# Design review: a nanobody against a MerR regulator

The target was a DNA-binding transcriptional MerR regulator from Syntrophobacteraceae.

Target sequence: MVEKRFCIVRRSTFYGSHFWGLTLAELASLCGVHPDLIIRFVHLGLLDPLEERDGVPSLFAPSSVDRVHKIVRLRRDLGINYVGIGVVLDLMHRIETLESRLRELERAMIGCRTERP

Starting nanobody, numbered sequentially rather than by an antibody scheme: EVQLVESGGGLVQPGGSLTLSCAASGFTVSNNNTAWYRQAPGKKRELVAGIKPDGSTQYADSVKGRFTISRDNAKNSVYLQMNSLRAEDTAVYYCAALLSDRDRGREKYYWGQGTLVTVSS

Folding the sequences together gives this model.
């Protein structure tokens, strides 16, 4: 049973204290990592904050939880450094984007030939 | 393409009222978090009010009880009713939405051009 994802959501009083998302402390707490690691991910370009205050990342989108988990899993499972993880993540996103565009083009070609052979 | 176009700003006396409008295109306001921000001269841009897809709202403490955010899904628009205006409310008001950035698959703010509200006696 995969109760863990429900436990995480149910344990949060709010997913974040800010309207748009999570503070640095909240993101770190939800991901089970030290805030310094989140800051490191930002400096490495692996994670983009929504806002910074005095040059320090202060606000993150809720999707950042999944992004941090993905980075940590890739580090643990593949054993590559964080620069390499950045490349992997970019390539995965590019593949997803290209696959989506391919499906759009395939639908357009089928739509243009609604007359079936 | 995402566009946010604000309107309704102007000069108003203290204690007066204004309604700001934000017409959205390229996304659906009912499916996305949208908000009003403001930036006074010499200050950082700050959140004023936000509305989520489920209709829940949030307000800055300084505007609670005076401002009301709402939306019209048929017109794909978001509104800010501003009552009991004070000189400290003078700012450029911006409509904002949080949407996925197609290029990196990461969420980003999208902003309108802003509309000036001046509260002066």
């Amino acid at each position: 049973m995969v109760e863990k994802r429900f436990c995480i959501v149910r344990r949060s009083t709010f997913y974040g204290s800010h309207f748009w998302g999570l503070t640095l402390a909240e993101l770190a707490s939800l991901c089970g990592v030290h805030p310094d690691l989140i800051i490191r991910f930002v400096h490495l370009g692996l994670l983009d904050p929504l806002e910074e205050r005095d040059g320090v990342p202060s606000l993150f989108a809720p999707s950042s939880v999944d992004r941090v988990h993905k980075i940590v899993r890739l580090r643990r499972d593949l054993g590559i450094n964080y620069v390499g993880i950045g490349v992997v993540l970019d390539l995965m996103h590019r593949i997803e984007t290209l696959e989506s565009r391919l499906r759009e083009l395939e639908r357009a070609m089928i739509g243009c030939r609604t007359e079936r052979p | 393409e995402v566009q946010l176009v604000e309107s309704g700003g102007g000069l108003v006396q203290p204690g007066g009222s204004l309604t700001l409008s934000c017409a959205a295109s390229g996304f659906t306001v009912s499916n996305n978090n949208t908000a009003w921000y403001r930036q006074a001269p010499g200050k950082k841009r700050e959140l004023v009010a936000g509305i989520k897809p489920d209709g829940s709202t949030q307000y800055a403490d300084s505007v609670k009880g005076r401002f009301t955010i709402s939306r019209d899904n048929a017109k794909n628009s978001v509104y800010l009713q501003m009552n009991s205006l004070r000189a400290e409310d003078t700012a450029v008001y911006y409509c904002a939405a949080l949407l996925s950035d197609r290029d990196r698959g990461r969420e980003k703010y999208y902003w309108g051009q802003g509309t000036l509200v001046t509260v002066s006696s």

All structures and outcomes here were predicted, not measured, and real binding may differ.

## CDR3 near target D48 and A61

Trial 1 combined D103N and R106T in the binder's CDR3, and the pair was predicted to be tolerated. R106 had formed a salt bridge with target D48 and hydrogen bonds to the backbone of target G45 and L46, but sat near the like charge of target R67. Threonine kept only packing against D48, so relief from repulsion may have offset the lost bonds. A backbone hydrogen bond to target H93 appeared at binder N103 and disappeared at G105. Neither mutation was kept.

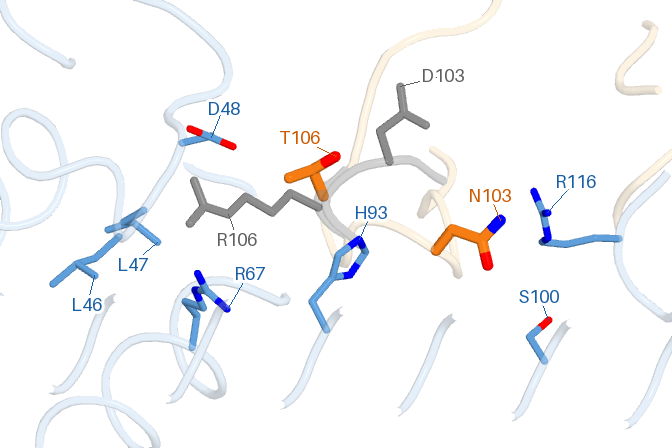
R106T and D103N near target D48, R67 and H93, with old side chains gray, new ones orange and target residues blue. Here and below, any dashes link polar atoms that lie close in one sampled model; only those that persist from model to model count as bonds in the text.

In trial 2, E107D in CDR3 left computed binding about level. The shorter acid still rested against target A61 and added a hydrogen bond to target S63, but the starting design remained the best so far.

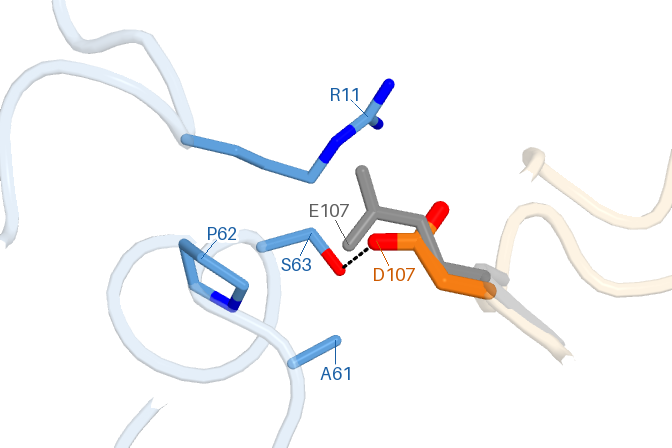
E107D beside target A61, P62 and S63.

## The surface around target F19 and W20

Trial 3, G50A in CDR2, was predicted to impair binding and was dropped. The glycine had only grazed target F19, and the variant could not be placed reliably on the target. There may be no room for even a methyl group here, or the backbone may need glycine's flexibility.

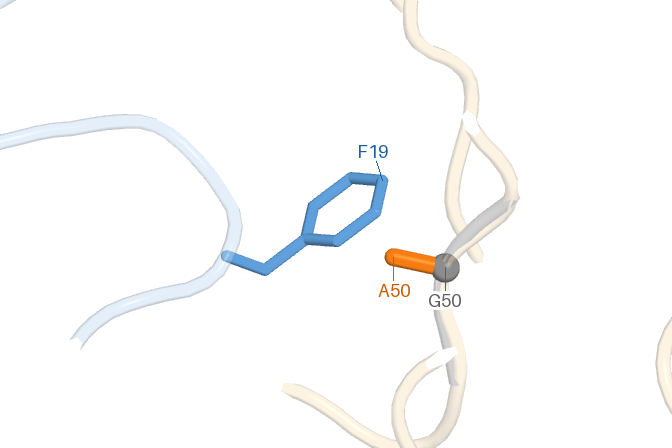
G50A near target F19, with the variant laid onto the earlier design's pose.

## CDR3 along target D48 and L50

Trial 4 introduced R106L, which was predicted to be tolerated. Leucine gave up arginine's polar bonds and lay against target D48 and R67, while binder R104 took over the salt bridge to D48. That compensation may explain why arginine was dispensable. The mutation was not carried forward.

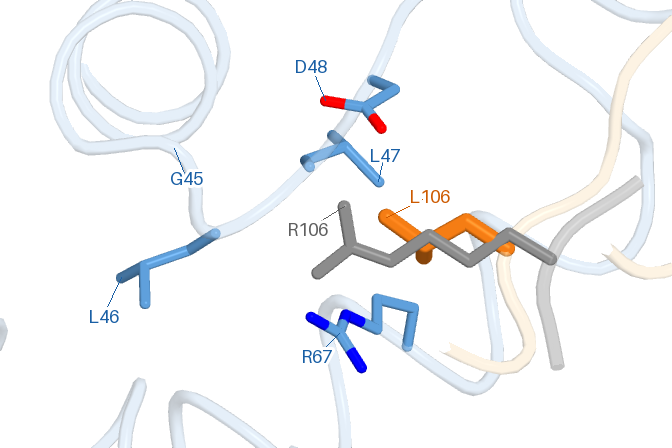
R106L among target G45, L46, L47, D48 and R67.

With L98N in trial 5, computed binding went down. This CDR3 leucine had nestled against target W20 and L50, and the variant had no dependable binding geometry. A polar amide is probably a poor partner for those nonpolar side chains. L98 stayed.

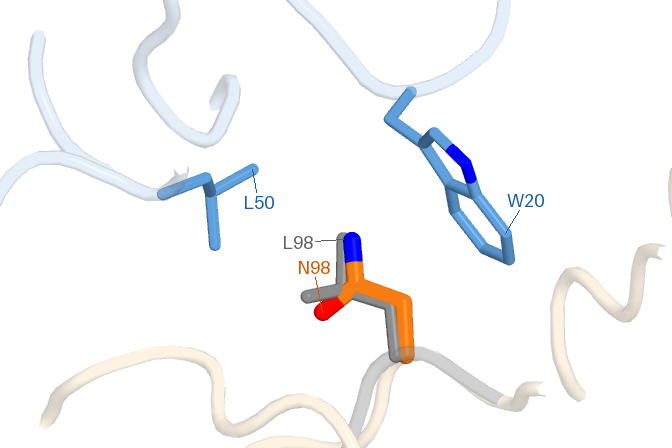
L98N near target W20 and L50, superimposed on the earlier design's pose.

## The three CDRs at the aromatic patch

Trial 6, N33P in CDR1, was predicted to boost binding. Proline contacted target F19 and W20 just as asparagine had, so new partners did not explain the gain. Its nonpolar ring may suit the aromatic faces better, or its restricted backbone may steady the loop. This variant became the best design so far.

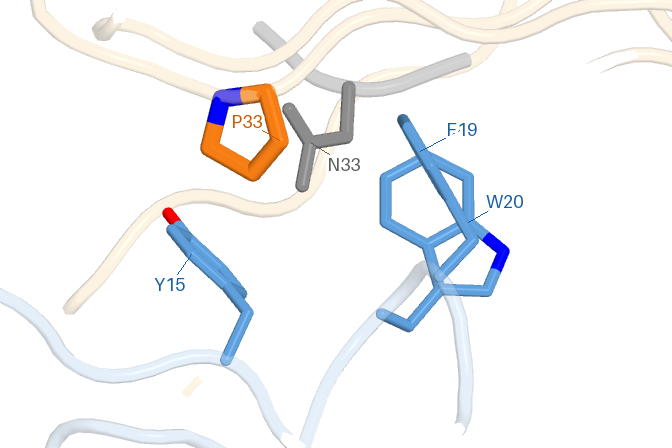
N33P beside target Y15, F19 and W20.

Trial 7 paired L98K with R104D in CDR3 and was predicted to be severely damaging. Binder L98 had lain against target W20 and L50, whereas R104 had only brushed target H93. No credible complex emerged for the variant. Placing a charge in a hydrophobic contact is a plausible cause, consistent with L98N, though the two mutations were not separated. Both were discarded.

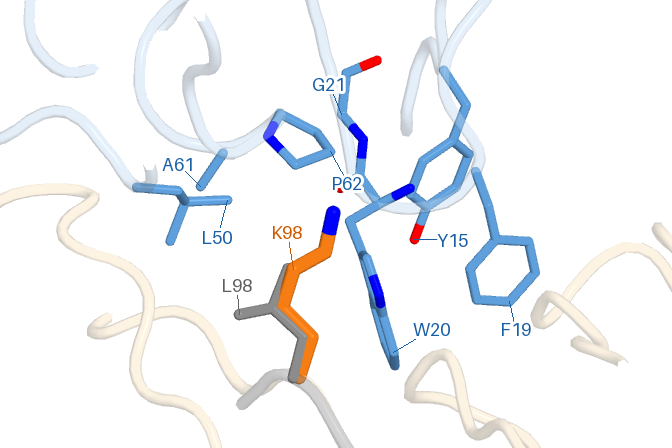
L98K near target F19, W20, L50 and A61, laid onto the earlier design's pose.

In trial 8, G50I in CDR2 with D103Q in CDR3 underperformed in silico by a wide margin. Beforehand, binder G50 had skimmed target F19 and D103 had lacked a stable partner; afterwards, the binder's placement was uncertain. Crowding at position 50 would fit the G50A result, but a contribution from D103Q could not be excluded. Neither was retained.

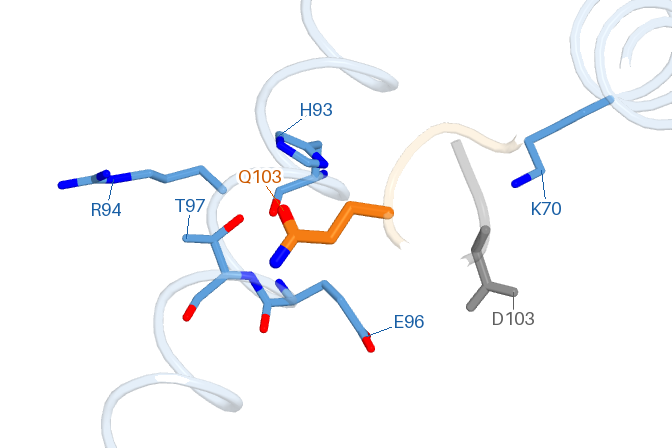
D103Q near target H93, R94 and T97, superimposed on the earlier design's pose.

Trial 9 made Y109L in CDR3, and computed binding went up. Tyrosine had contacted target W20 and L50 and hydrogen-bonded to target E51, while leucine kept only the W20 contact. These losses did not account for the gain, although a smaller aliphatic side chain might fit more easily beside the tryptophan. Y109L joined N33P in the best design so far.

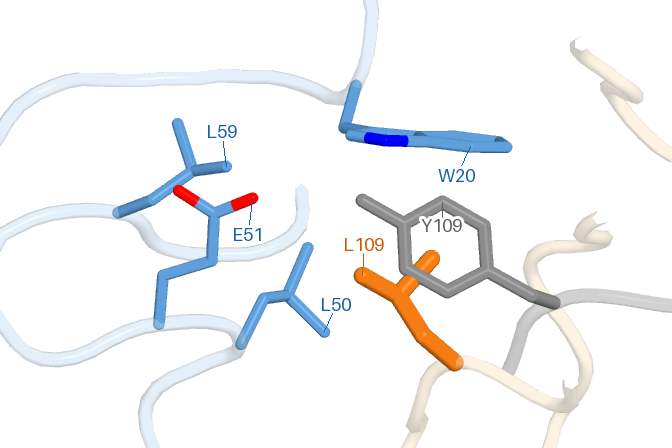
Y109L beside target W20, L50, E51 and L59.

## CDR3 facing target H93

Trial 10 brought R104S and K108I into CDR3, and together they were predicted to diminish binding. Position 104 went from glancing contact with target D90 and H93 to H93 alone, and position 108 lost its faint contact with target L50. Elsewhere, binder R102 gained a salt bridge to target E104, while binder R106 lost both its hydrogen bond to target G45 and its unfavorable proximity to target R67. These mixed changes offered no clear cause, and the pair was dropped.

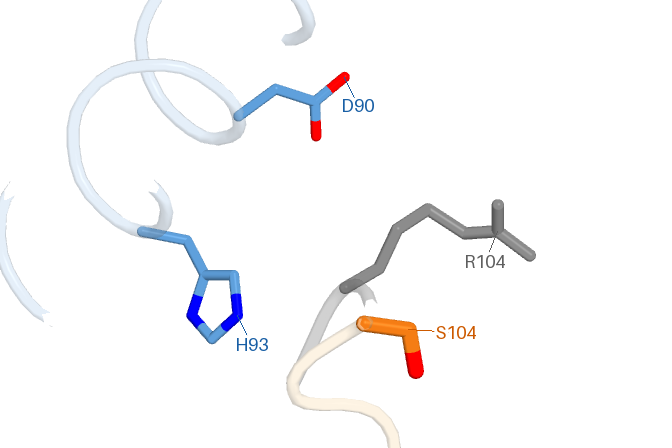
R104S near target D90 and H93.

S100E, in trial 11, was predicted to be tolerated. The CDR3 serine had made no lasting contact, and the longer glutamate only just reached target H93, apparently too little to matter alone. The best design so far was unchanged.

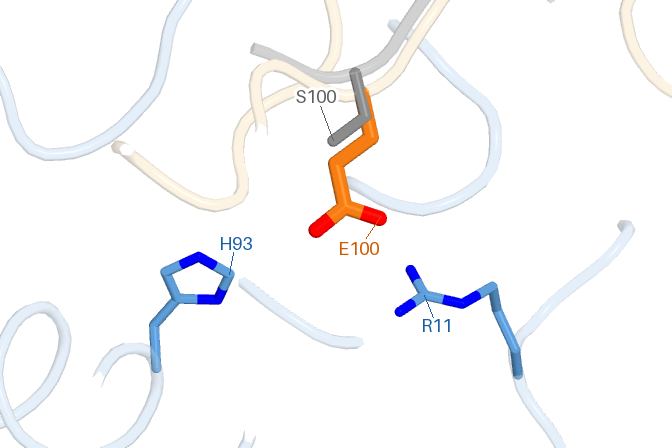
S100E with target R11 and H93.

## The rim of the aromatic patch

Trial 12 combined K52I in CDR2 with D103N in CDR3 and underperformed in silico. Lysine had lain along target Y15 and F19, but isoleucine reached only F19. Position 103 stayed at the fringe of target H93. Lysine's long, flexible chain may suit this rim better than a branched one, though K52I was never tested alone. Both mutations were set aside.

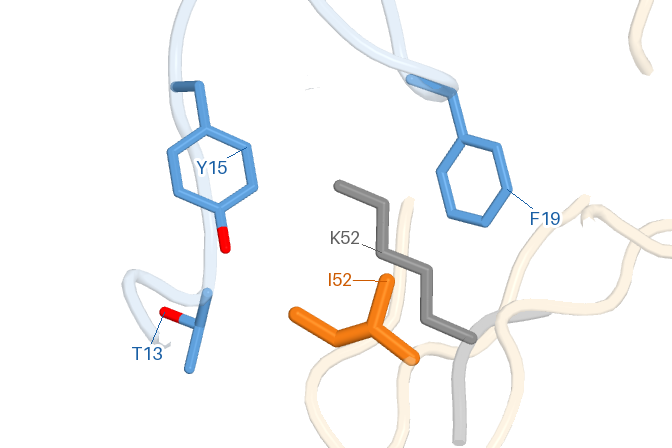
K52I beside target T13, Y15 and F19.

For A97I in trial 13, computed binding held steady. At this position at the base of CDR3, both residues made only marginal contact with target W20, suggesting that the added bulk did not enter the interface. Alanine was retained.

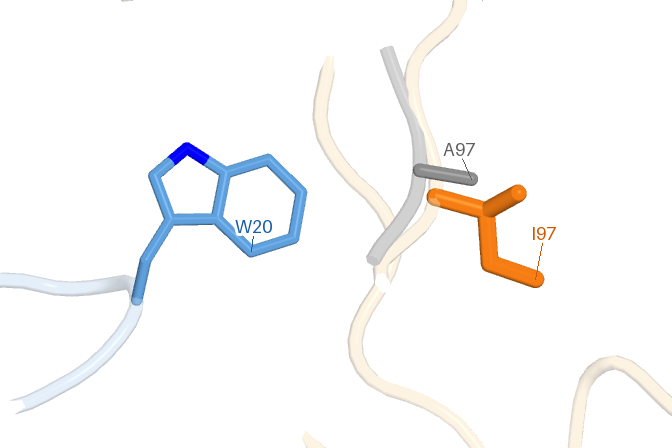
A97I near target W20.

Trial 14, I51V in CDR2 with D103N in CDR3, performed about as well in silico as the best design so far. Before and after, binder position 51 only brushed target F19, and position 103 did the same with target H93. Such peripheral contacts fit the neutral result, and neither mutation was adopted.

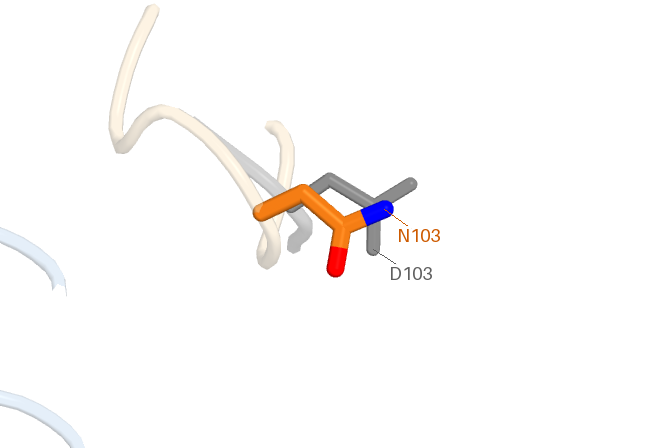
D103N, with no target residue close enough to be drawn.

## CDR3 along target S63 and R67

Trial 15 combined S100E and E107D, and the pair was predicted to be advantageous. Binder E100 again came just within reach of target H93. D107 contacted target A61 and hydrogen-bonded to target S63, as E107 by then also did. The other changes were indirect: binder L98 gained packing against target A61, R104 a salt bridge to target D48, and R106 packing against target R67.

Each mutation had been neutral alone, E107D on an earlier background, so together they may have settled the loop into a better fit. Both were carried forward.

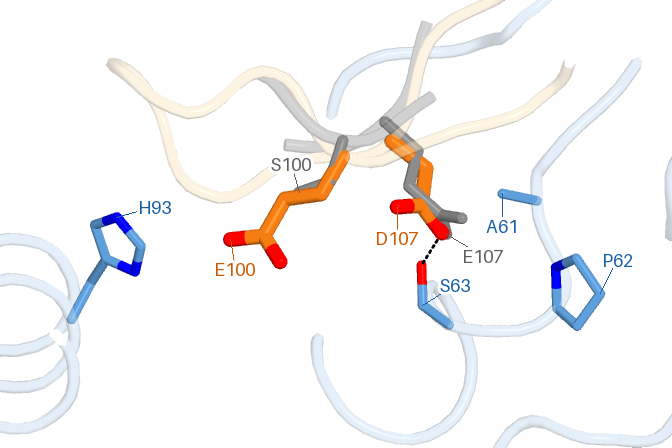
E107D and S100E with target A61, P62, S63 and H93.

Trial 16 reversed a CDR3 charge with R106E, which was predicted to improve binding. Arginine had formed a salt bridge with target D48 and a hydrogen bond to the backbone of target G45, while pressing against the positive target R67. Glutamate instead paired with R67, hydrogen-bonded to the D48 backbone and packed against target L47, D48 and R67. Across the interface, binder P33, P53 and L98 gained contact with target F14, and binder K52 lost target Y15.

Since threonine and leucine had brought no gain in earlier designs, attraction to R67 may have mattered more than simply removing arginine, even with E106 near the like charge of D48. The mutation was kept.

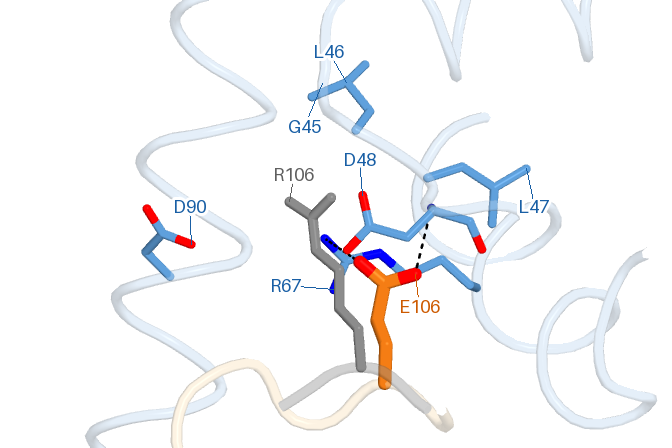
R106E among target G45, L46, L47, D48 and R67.

## The interface as a whole

The best design overall carried N33P, S100E, R106E, E107D and Y109L. It far outperformed the starting design in silico, and its interface was predicted with confidence.

Final sequence: EVQLVESGGGLVQPGGSLTLSCAASGFTVSNNPTAWYRQAPGKKRELVAGIKPDGSTQYADSVKGRFTISRDNAKNSVYLQMNSLRAEDTAVYYCAALLEDRDRGEDKLYWGQGTLVTVSS

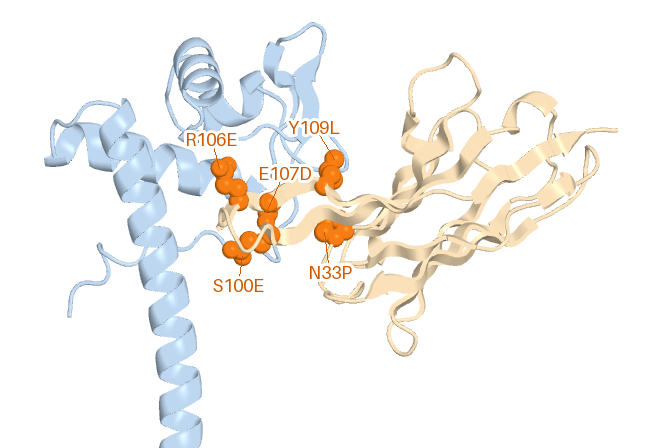
The final complex, with the target pale blue, the binder pale orange and side chains that differ from the start as orange spheres.

The predictions favored a largely nonpolar cradle for target F19 and W20. Binder P33 and A35 met both rings, while L47, K52 and Q58 flanked F19. Binder Y37, A96, L98 and L109 surrounded W20, with Y37 supplying a hydrogen bond. Single mutations supported proline at 33 and leucine at 98 and 109; most other cradle positions were never varied.

Along CDR3, the predictions favored complementary polar groups: glutamate at 106 for target R67, arginine at 104 for target D48, and aspartate at 107 by target S63, accompanied by glutamate at 100. Binder R102 and D103 engaged target H93 through backbone hydrogen bonds.

The clearest things to avoid were a side chain at binder position 50 and a polar or charged residue at 98. K52I and the R104S and K108I pair also warranted caution, although their predicted losses came only from double mutants.